# Nanobody substitutions against a bacterial ABC transporter ATP-binding protein

The target is a bacterial ABC transporter ATP-binding protein, possibly a single domain of it.

Target sequence: MKLVVNNIIKIYKGRKVVKGVSLEVNQGEIVGLLGPNGAGKTTSFYMIVGLIKPNGGTIFLDNTDITNYPMYKRAQSGIGYLAQEASVFRKLSIEDNIKSVLQLTKLSKAEQQRKTDELIDEFSLGHIRKNRGDLLSGGERRRTEIARALATSPKFILLDEPFAGVDPIAVEDIQRIVAQLKNKNIGILITDHNVQETLAITDRTYLMFEGGILKSGVPEDLAADEMVRKVYLGRNFELRRKKILEDDDRNMNQELENNNP

Starting nanobody, numbered sequentially rather than by an antibody scheme: QVQLVESGGGLVQAGASLRLSCAASGSISRFIIDGIGWYRQAPGKQRELVAAILPFFSTTNYADSVKGRFTISRDRAKNMVYLQMNSLKPEDTAVYYCNFKLFRDGKEYDSWGQGTQVTVSS

The two are predicted to dock like this:
Amino acid sequence: MKLVVNNIIKIYKGRKVVKGVSLEVNQGEIVGLLGPNGAGKTTSFYMIVGLIKPNGGTIFLDNTDITNYPMYKRAQSGIGYLAQEASVFRKLSIEDNIKSVLQLTKLSKAEQQRKTDELIDEFSLGHIRKNRGDLLSGGERRRTEIARALATSPKFILLDEPFAGVDPIAVEDIQRIVAQLKNKNIGILITDHNVQETLAITDRTYLMFEGGILKSGVPEDLAADEMVRKVYLGRNFELRRKKILEDDDRNMNQELENNNP
Amino acid sequence: QVQLVESGGGLVQAGASLRLSCAASGSISRFIIDGIGWYRQAPGKQRELVAAILPFFSTTNYADSVKGRFTISRDRAKNMVYLQMNSLKPEDTAVYYCNFKLFRDGKEYDSWGQGTQVTVSS
């Protein structure tokens, strides 16, 4: 399944803020949308979410035109959204935060508990599963919010600044969990102000400049591009670390492939 | 800390089956699990990965030498990992090790058991 954005445009008070942006996200792919302030990345992201109506262009989910769908209809089509602002239920435990979404489904109580247990395990929440939402650190809260978003089994998730408000030591845990979502065959579109942290987990990134796409590609190609360095990254920019999971010598899938000539 | 104890090894004839078990204990829930695997090491050879459960526990993969014969699985409720080994061959003779690759707070951790011997006679 593929989310395809074709030439979307946004005009505010006679000024084109987004001048025709095209991008796509495949299921099982992590795609970044980055750019300097004023490049139109937030406006473009919100048009894809369904918070802002485009003045032109189209948005497709496979063969279905969703350009004019409100957010709830996009959610019913399998597109999850994680807002920047905290959404965890403060008076509920982590476990009950996740169950609150599952209780609205057709799943039996036993299936709801099983899925809750799986999400708690996958998001490393087991040691704090009974803690109330108002007692969580920024990293713990963000993990709970992502786990809850997965409870409805979306095909795509749109992440709005998932690293914001997360302590630096916990950012790597969030990055690792987001990178692992590829194993659930979930397509991810992510925007964040943290360039290094975002590029460490994306398969491809679209860089915006002055309302359009300046360049797209793998993080290494963007980091090496002279125009991207000139207008956004700076001349001395270097990727700080190996791409999480893919460049890691702990990648068991890669280890098995290397053993099979 | 996370502690792993393997069991289920032994001496069998070619064509037989064995089921290896790995009991995991300790503070596993505090870690992100990057992978769970069974490795083996035959005398005079390097340790090799033969079966893996990849993150989010929905994907398994195998070395070509064991595909169709070995099955890795996990019981989360019991904190157990299994390796079902069917149609065993003398070439499968090795010490088998359970491994969890763990991650927390920017640091990588490897947890290994002491191993269990599997010997397959011709």
């Amino acid at each position: 399944m593929k989310l395809v954005v074709n030439n979307i445009i946004k005009i505010y008070k006679g000024r084109k803020v987004v001048k025709g942006v095209s991008l796509e996200v495949n299921q099982g792919e992590i795609v970044g949308l980055l750019g300097p302030n004023g490049a139109g990345k937030t406006t473009s992201f919100y048009m894809i979410v369904g918070l802002i109506k485009p003045n032109g262009g189209t948005i497709f989910l496979d063969n279905t035109d969703i350009t004019n769908y409100p957010m709830y209809k996009r959610a019913q089509s399998g597109i999850g959204y994680l807002a920047q602002e905290a959404s965890v239920f403060r008076k509920l435990s982590i476990e009950d935060n996740i169950k609150s979404v599952l209780q609205l489904t057709k799943l039996s109580k036993a299936e709801q508990q099983r899925k809750t247990d799986e999400l708690i395990d996958e998001f490393s929440l087991g040691h704090i599963r009974k803690n109330r939402g108002d007692l969580l650190s920024g990293g713990e809260r963000r993990r709970t919010e992502i786990a809850r978003a997965l409870a409805t089994s979306p095909k795509f998730i749109l992440l709005d600044e998932p690293f914001a408000g997360v302590d630096p030591i916990a950012v790597e845990d969030i990055q690792r969990i987001v990178a692992q979502l590829k194993n659930k065959n979930i397509g991810i579109l992510i925007t964040d102000h943290n360039v290094q942290e975002t590029l460490a987990i994306t398969d491809r990134t679209y860089l915006m400049f002055e309302g359009g796409i300046l360049k797209s590609g793998v993080p290494e190609d963007l980091a090496a591009d002279e125009m991207v360095r000139k207008v956004y990254l700076g001349r001395n920019f270097e990727l700080r670390r190996k791409k999480i999971l893919e460049d890691d010598d702990r990648n068991m899938n890669q280890e098995l492939e290397n053993n099979n000539p | 800390q996370v502690q792993l104890v393997e069991s289920g090894g032994g001496l069998v004839q070619a064509g037989a089956s064995l089921r290896l078990s790995c009991a995991a204990s300790g503070s596993i829930s505090r870690f992100i699990i990057d992978g769970i695997g069974w490795y083996r090491q035959a005398p005079g050879k390097q340790r090799e990965l033969v079966a893996a459960i990849l993150p989010f526990f929905s994907t398994t993969n195998y070395a070509d030498s064991v595909k169709g014969r070995f099955t890795i699985s996990r019981d989360r409720a019991k904190n157990m990992v299994y390796l079902q080994m069917n149609s065993l061959k003398p070439e499968d003779t090795a010490v088998y090790y359970c491994n969890f690759k763990l991650f927390r707070d920017g640091k990588e951790y490897d947890s290994w058991g002491q191993g269990t011997q599997v010997t397959v006679s011709s």

The structures and outcomes below are computed by a structural model, and although plausible, none has been measured.

## The three binding loops

What happens when the starting nanobody, the initial baseline, receives p.Arg30Asn, p.Ser58Gly, p.Phe103Arg and p.Gly106Arg?

Result: Predicted affinity decreases sharply, and the mutant cannot be placed reliably. In the baseline, CDR1 Arg30 rests on target His127, and CDR3 Phe103 lies against target Glu172, Asp173 and Arg176. Binder Ser58 and Gly106 make little contact. Trading the ring for a positive charge beside target Arg176 may be costly, but any of the four substitutions could contribute.

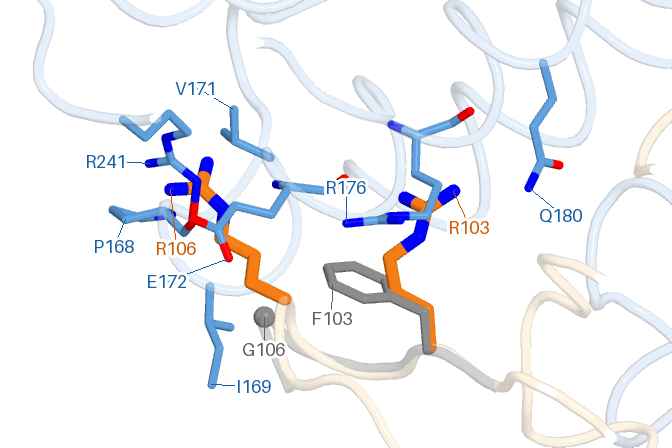
Substitutions p.Phe103Arg and p.Gly106Arg on the baseline pose near target Ile169, Glu172 and Arg176, with old side chains gray, new ones orange and target residues blue. These views use one predicted model apiece and draw its polar contacts as dashes; the text counts only contacts that most of the models share.

How does a mutant with p.Ser29Tyr, p.Leu54Met, p.Asn61Thr and p.Tyr109His fare?

Result: It is inferior by the score. Binder Tyr29 touches target Gly126 and His127 but lacks the serine's hydrogen bonds to His127. Binder Thr61 and His109 lose hydrogen bonds to target Asn253 and Arg250, respectively, while Met54 keeps the leucine's contacts. The lost polar pairings may outweigh a new salt bridge from binder Glu108 to target Arg250.

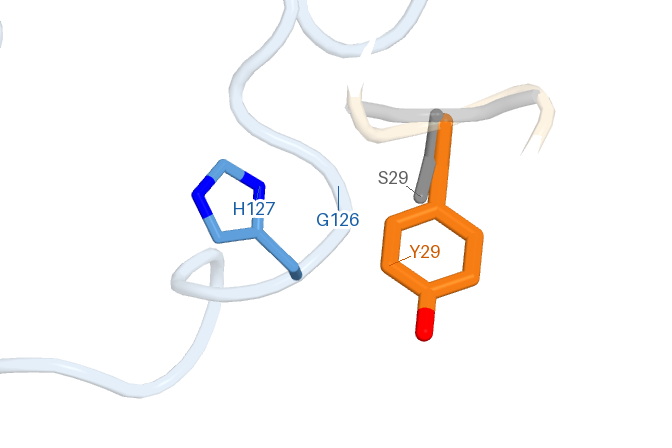
Substitution p.Ser29Tyr beside target Gly126 and His127.

What do p.Ser29Asp, p.Asp34Phe, p.Arg104Tyr and p.Glu108Pro do together?

Result: The predicted effect is strongly negative, with no dependable binding mode. Baseline Asp34, in CDR1, forms salt bridges with target Arg176 and Arg250 and a hydrogen bond with Gln180. Phenylalanine can supply none of these, and proline may also constrain CDR3, though neither cause is isolated.

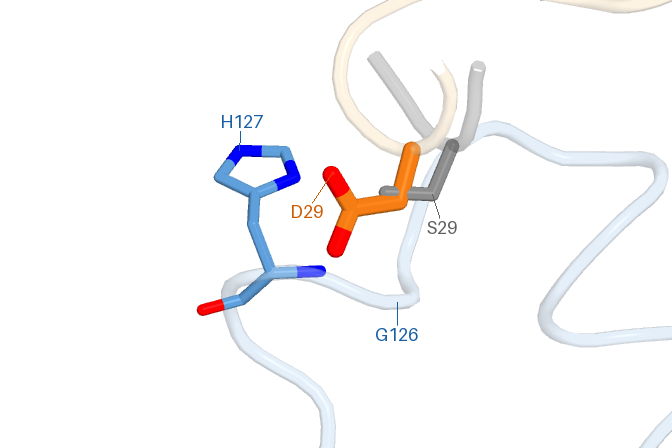
Substitution p.Ser29Asp beside target Gly126 and His127.

What comes of p.Phe57Tyr with p.Phe103Tyr?

Result: The mutant is far inferior by the score, and its pose is uncertain. Baseline Phe57, in CDR2, leans on target Glu122, and Phe103 lies along the target helix bearing Asp173 and Arg176. Each ring gains only a hydroxyl, so at least one site may lack room or a partner for it.

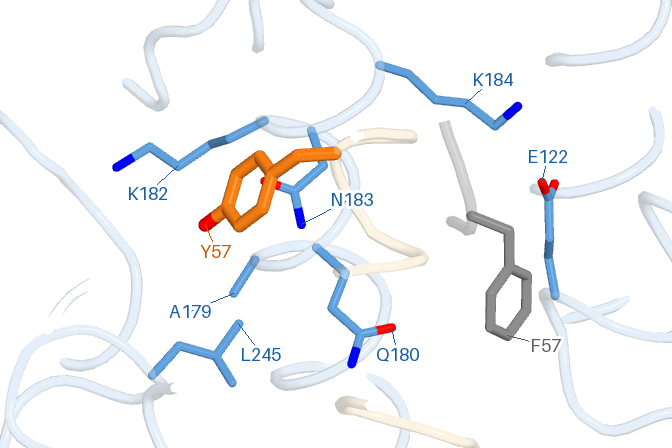
Substitution p.Phe57Tyr on the baseline pose near target Glu122, Gln180 and Lys184.

## Charged residues at the interface

What is the effect of p.Ala52Arg and p.Asp105Phe?

Result: Predicted affinity increases, and this mutant becomes the baseline. CDR3 Asp105 sat close to target Asp173, a like charge. Phe105 removes that pairing, keeps the backbone hydrogen bond to Asp173 and covers nonpolar target Ala170 as well as Ile169. In CDR2, Ala52 touched target Met252, whereas Arg52 meets Leu245 and forms a salt bridge with Glu255. Both substitutions appear to suit their surroundings, but they come together and the pose shifts, so neither takes sole credit.

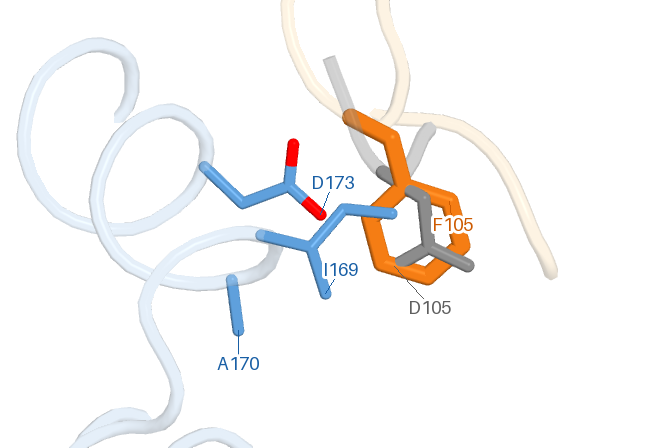
Substitution p.Asp105Phe with target Ile169, Ala170 and Asp173.

How does the baseline respond to p.Phe105Tyr and p.Asp110Gln?

Result: The predicted effect is negative. Binder Tyr105 keeps the phenylalanine's contacts, and Asp110 only grazed target Asn259, so local contacts explain little. The pose moves, however, and target Glu255 loses its bonds to binder Tyr39 and Arg52, which may account for the decline.

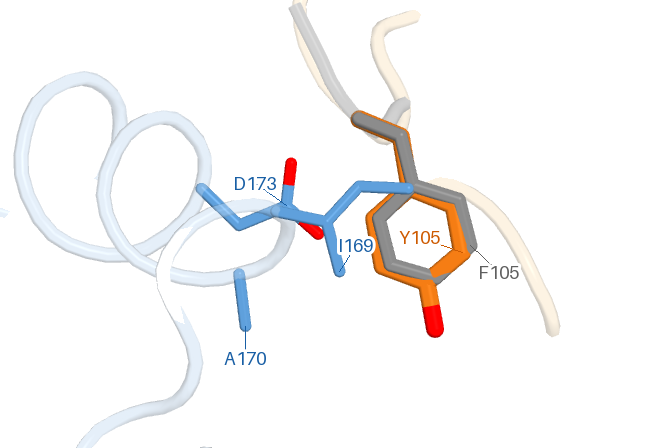
Substitution p.Phe105Tyr with target Ile169, Ala170 and Asp173.

What does p.Asp34Asn do alone?

Result: Predicted affinity decreases. Binder Asn34 still hydrogen-bonds to target Gln180 and touches Arg176, but a neutral amide cannot keep the salt bridge to that arginine. The backbone bond from binder Ile33 to target Gln180 also disappears. With size almost unchanged, the charge seems to matter in this pose.

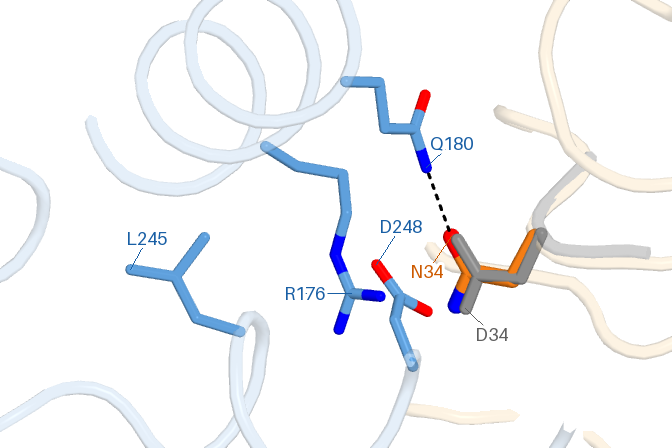
Substitution p.Asp34Asn near target Arg176 and Gln180.

## CDR2 and the helical face

What follows from p.Phe31Lys, p.Pro55His, p.Phe57Glu and p.Asn61Gln?

Result: This mutant is much inferior by the score and has no trustworthy pose. In the baseline, binder Pro55 rests on target Gln180, Phe57 on target Lys184 and Asn61 on target Asp247, while the Phe31 backbone bonds to target Ser124. Losing the rigid proline and an aromatic ring could unsettle CDR2, although the causes cannot be separated.

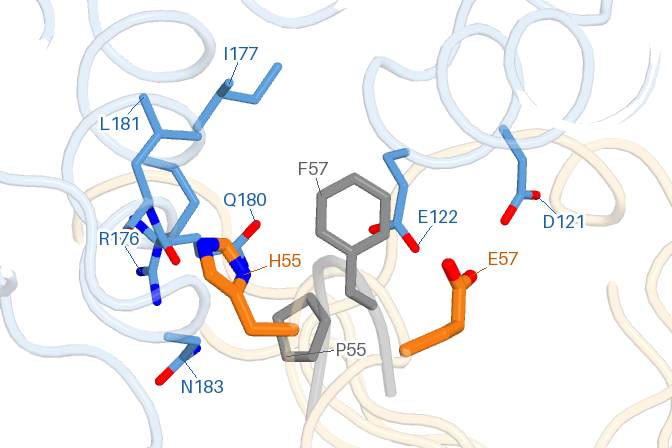
Substitutions p.Pro55His and p.Phe57Glu on the baseline pose near target Glu122, Gln180 and Leu181.

How do p.Phe56Leu and p.Arg104Leu perform?

Result: Predicted affinity decreases greatly, and the model finds no convincing placement. Baseline Phe56 nestles among target Glu122, Phe123, Gln180, Leu181 and Lys184, while Arg104 only brushes target Asp173. Leucine may fit the first site poorly, or the loss of charge near Asp173 may matter more than that light contact suggests.

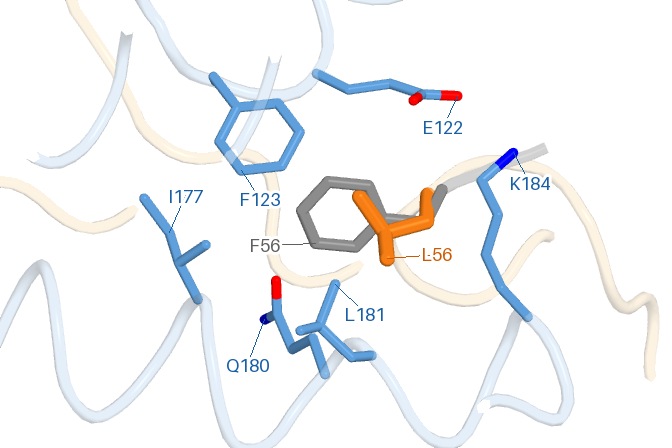
Substitution p.Phe56Leu among target Phe123, Gln180, Leu181 and Lys184.

What does p.Phe56Ile do alone?

Result: The predicted effect is positive, making this mutant the baseline. Binder Ile56 keeps the backbone hydrogen bond to target Glu122 and the packing with Phe123, Gln180, Leu181 and Lys184, and it now reaches Leu150. The pose shifts, and the backbones of binder Ser29 and Arg30 bond to target Ser124. This largely hydrophobic site evidently needs no aromatic ring, and isoleucine's compact, branched shape may seat better. The leucine mutant carried another substitution, so it is not a clean comparison.

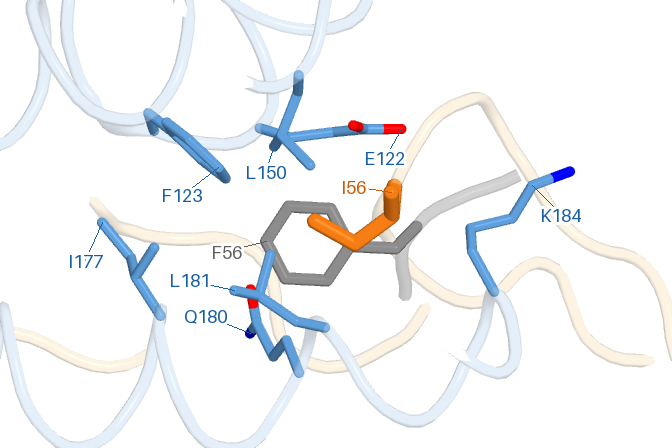
Substitution p.Phe56Ile among target Phe123, Leu150, Leu181 and Lys184.

## CDR1 and its neighbouring loops

What happens with p.Ser29Phe, p.Arg30Asn, p.Arg104Gln and p.Asp110His?

Result: The predicted effect is heavily negative, leaving the pose unresolved. Baseline Ser29 and Arg30 hold the target stretch around Ser124 and His127, and Arg104 now forms a salt bridge with target Asp173. Binder Asp110 hardly participates. Added bulk in CDR1 and the loss of that bridge are both plausible causes.

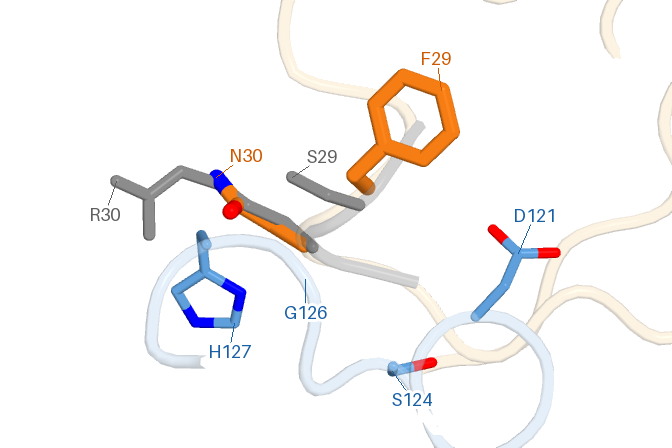
Substitutions p.Ser29Phe and p.Arg30Asn near target Ser124, Gly126 and His127.

What is the effect of p.Phe31Tyr?

Result: Predicted affinity is essentially unchanged, and the baseline stays. Either binder residue bonds to target Ser124 through its backbone, which probably explains why an extra side-chain hydroxyl matters little.

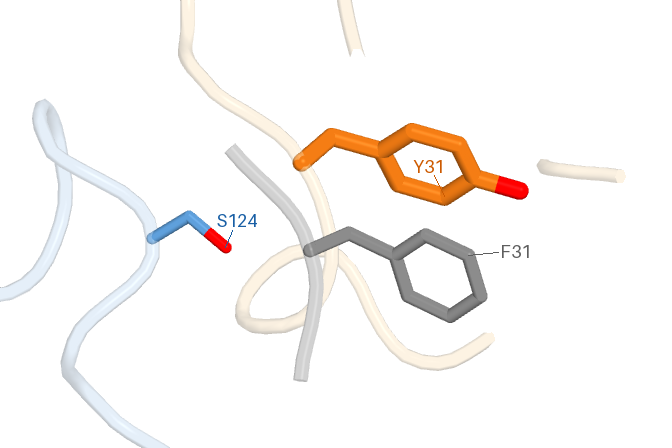
Substitution p.Phe31Tyr beside target Ser124.

How does a mutant with p.Ile33Arg and p.Thr59Ile compare?

Result: By the score it is far inferior, and no reliable pose emerges. Baseline Ile33 sits against target Asp121 and Glu122, with its backbone bonded to the Glu122 backbone and to Gln180. Binder Thr59 only skims target Asn183 and Lys184. Despite the nearby acids, a long arginine may disrupt this close fit, though p.Thr59Ile could also contribute.

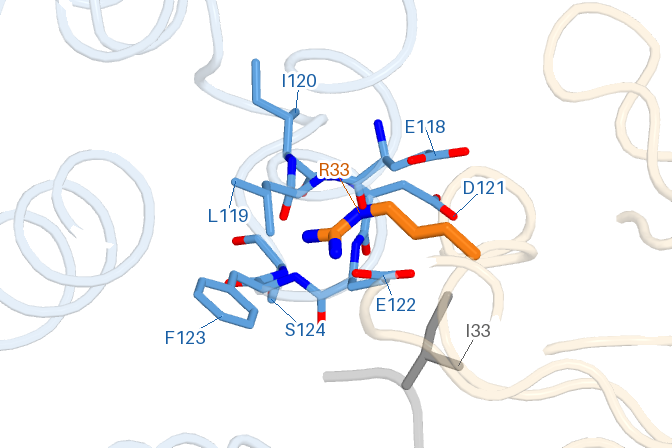
Substitution p.Ile33Arg on the baseline pose near target Asp121, Glu122 and Phe123.

What do p.Phe31Tyr and p.Leu102Gly do together?

Result: The predicted effect is about neutral, so neither is kept. Binder Tyr31 loses the backbone bond to target Ser124, while Arg104 gains a hydrogen bond to that serine. CDR3 position 102 has no lasting target contact as leucine or glycine, which suggests its side chain is dispensable.

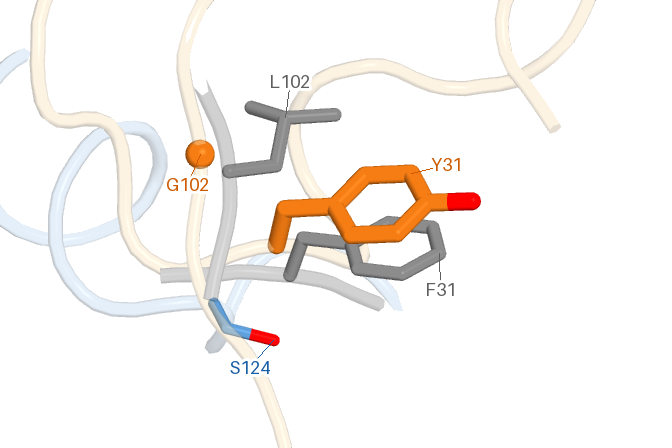
The p.Phe31Tyr and p.Leu102Gly mutant, with target Ser124 drawn.

What comes of p.Arg30Ser, p.Pro55Tyr, p.Ile56Arg and p.Phe103Trp?

Result: Predicted affinity decreases steeply, with no credible pose. Baseline Ile56 occupies the site lined by target Phe123, Leu150 and Leu181, where burying a charge would probably be costly. Larger rings at binder positions 55 and 103 may crowd the target helix bearing Arg176 and Gln180, and Arg30 had touched target His127. The individual costs are unknown.

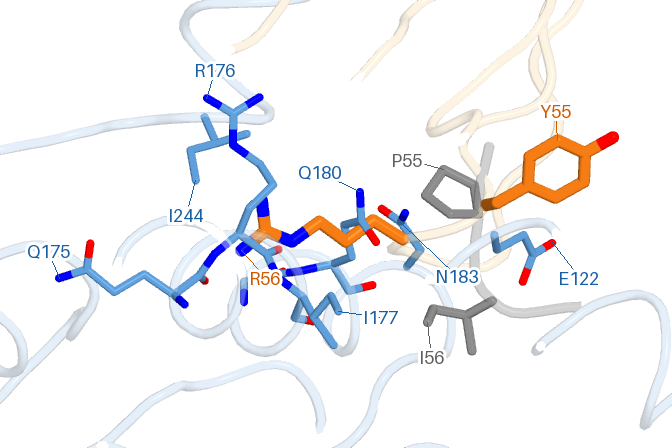
Substitutions p.Ile56Arg and p.Pro55Tyr on the baseline pose near target Glu122, Ile177 and Gln180.

How do p.Ser29Gly and p.Leu102Gly fare?

Result: The mutant is level with the baseline by the score and is not adopted. Binder Gly29 keeps the backbone bond to target Ser124 but gives up Gly126 and His127. As the pose shifts, binder Ile32 reaches target Arg143 and Phe103 reaches target Gln180, so gains and losses may cancel.

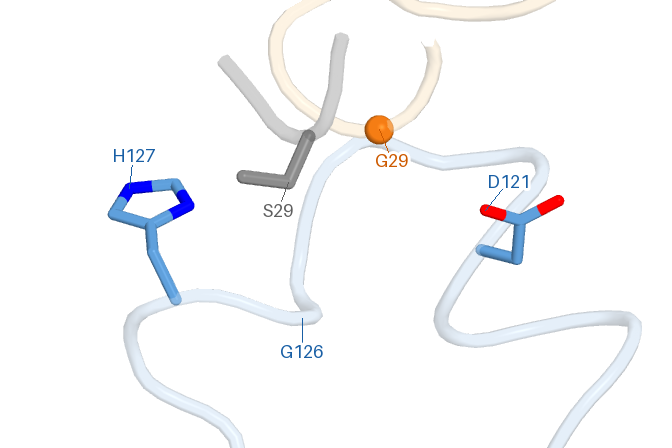
Substitution p.Ser29Gly near target Asp121, Gly126 and His127.

What happens with p.Ser29Gly, p.Leu102Gly, p.Gly106Ala and p.Glu108Thr?

Result: This mutant is superior by the score and becomes the baseline. The two glycines were neutral as a pair, which points to the other substitutions, singly or together. Binder Ala106 packs against target Glu172, which glycine only grazed. Thr108 gives up the glutamate's salt bridge with target Arg176 but also removes a like charge near target Asp248. Binder Phe103 gains contact with target Ile177 and Gln180, suggesting that CDR3 lies more snugly along the helix.

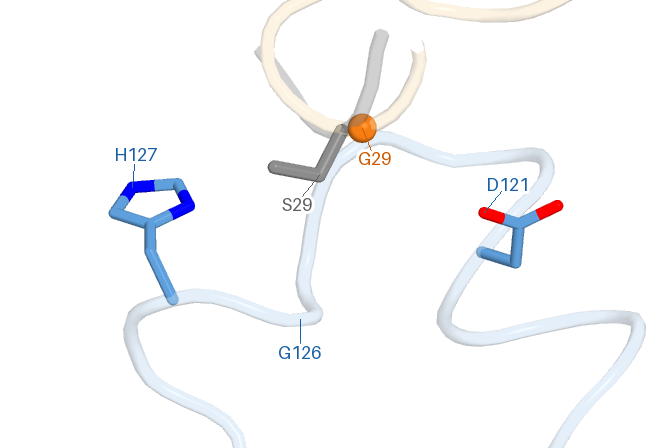
Substitution p.Ser29Gly in this mutant, near target Asp121, Gly126 and His127.

## The whole interface

The best design overall carries p.Ser29Gly, p.Ala52Arg, p.Phe56Ile, p.Leu102Gly, p.Asp105Phe, p.Gly106Ala and p.Glu108Thr. It is far superior to the start by the score, and its interface is predicted with confidence.

Final nanobody: QVQLVESGGGLVQAGASLRLSCAASGSIGRFIIDGIGWYRQAPGKQRELVARILPIFSTTNYADSVKGRFTISRDRAKNMVYLQMNSLKPEDTAVYYCNFKGFRFAKTYDSWGQGTQVTVSS

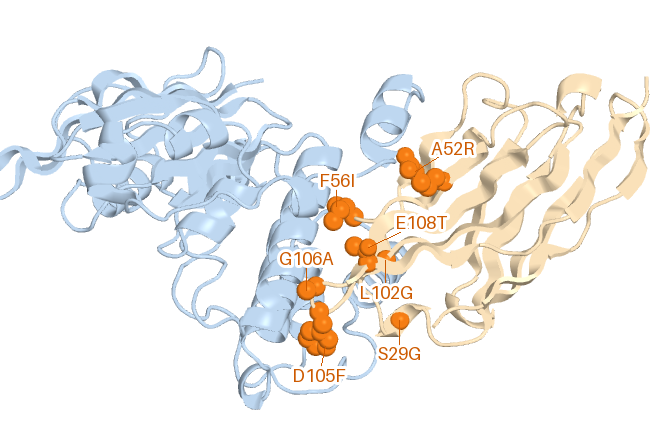
The final complex, with the target pale blue, the binder pale orange and side chains that differ from the start as orange spheres.

The predictions favor hydrophobic side chains of the right shape against this target's helices. These include isoleucine at binder position 56 against target Phe123 and Leu150, phenylalanine at 57 against target Leu119 and Leu150, phenylalanine at 103 along target Asp173 to Gln180, and phenylalanine at 105 over target Ile169 and Ala170. A small alanine at 106 fits beside target Glu172.

Polar contacts surround this packing. The CDR1 backbone bonds to target Ser124, Glu122 and Gln180, with binder Ile32 and Ile33 packed close. Binder Arg52 pairs with target Asp249, framework Arg74 and Arg76 with target Asp121, and Arg104 with target Asp173. Aspartate is favored over asparagine at binder position 34, although its only final contact is a hydrogen bond to target Gln180.

The predictions tolerate tyrosine at binder position 31 and glycine at 29 and 102. They argue against placing acids beside the target's acids, and against large or charged replacements at binder positions 33, 55, 56, 57 and 103, though that evidence comes from mutants with several substitutions.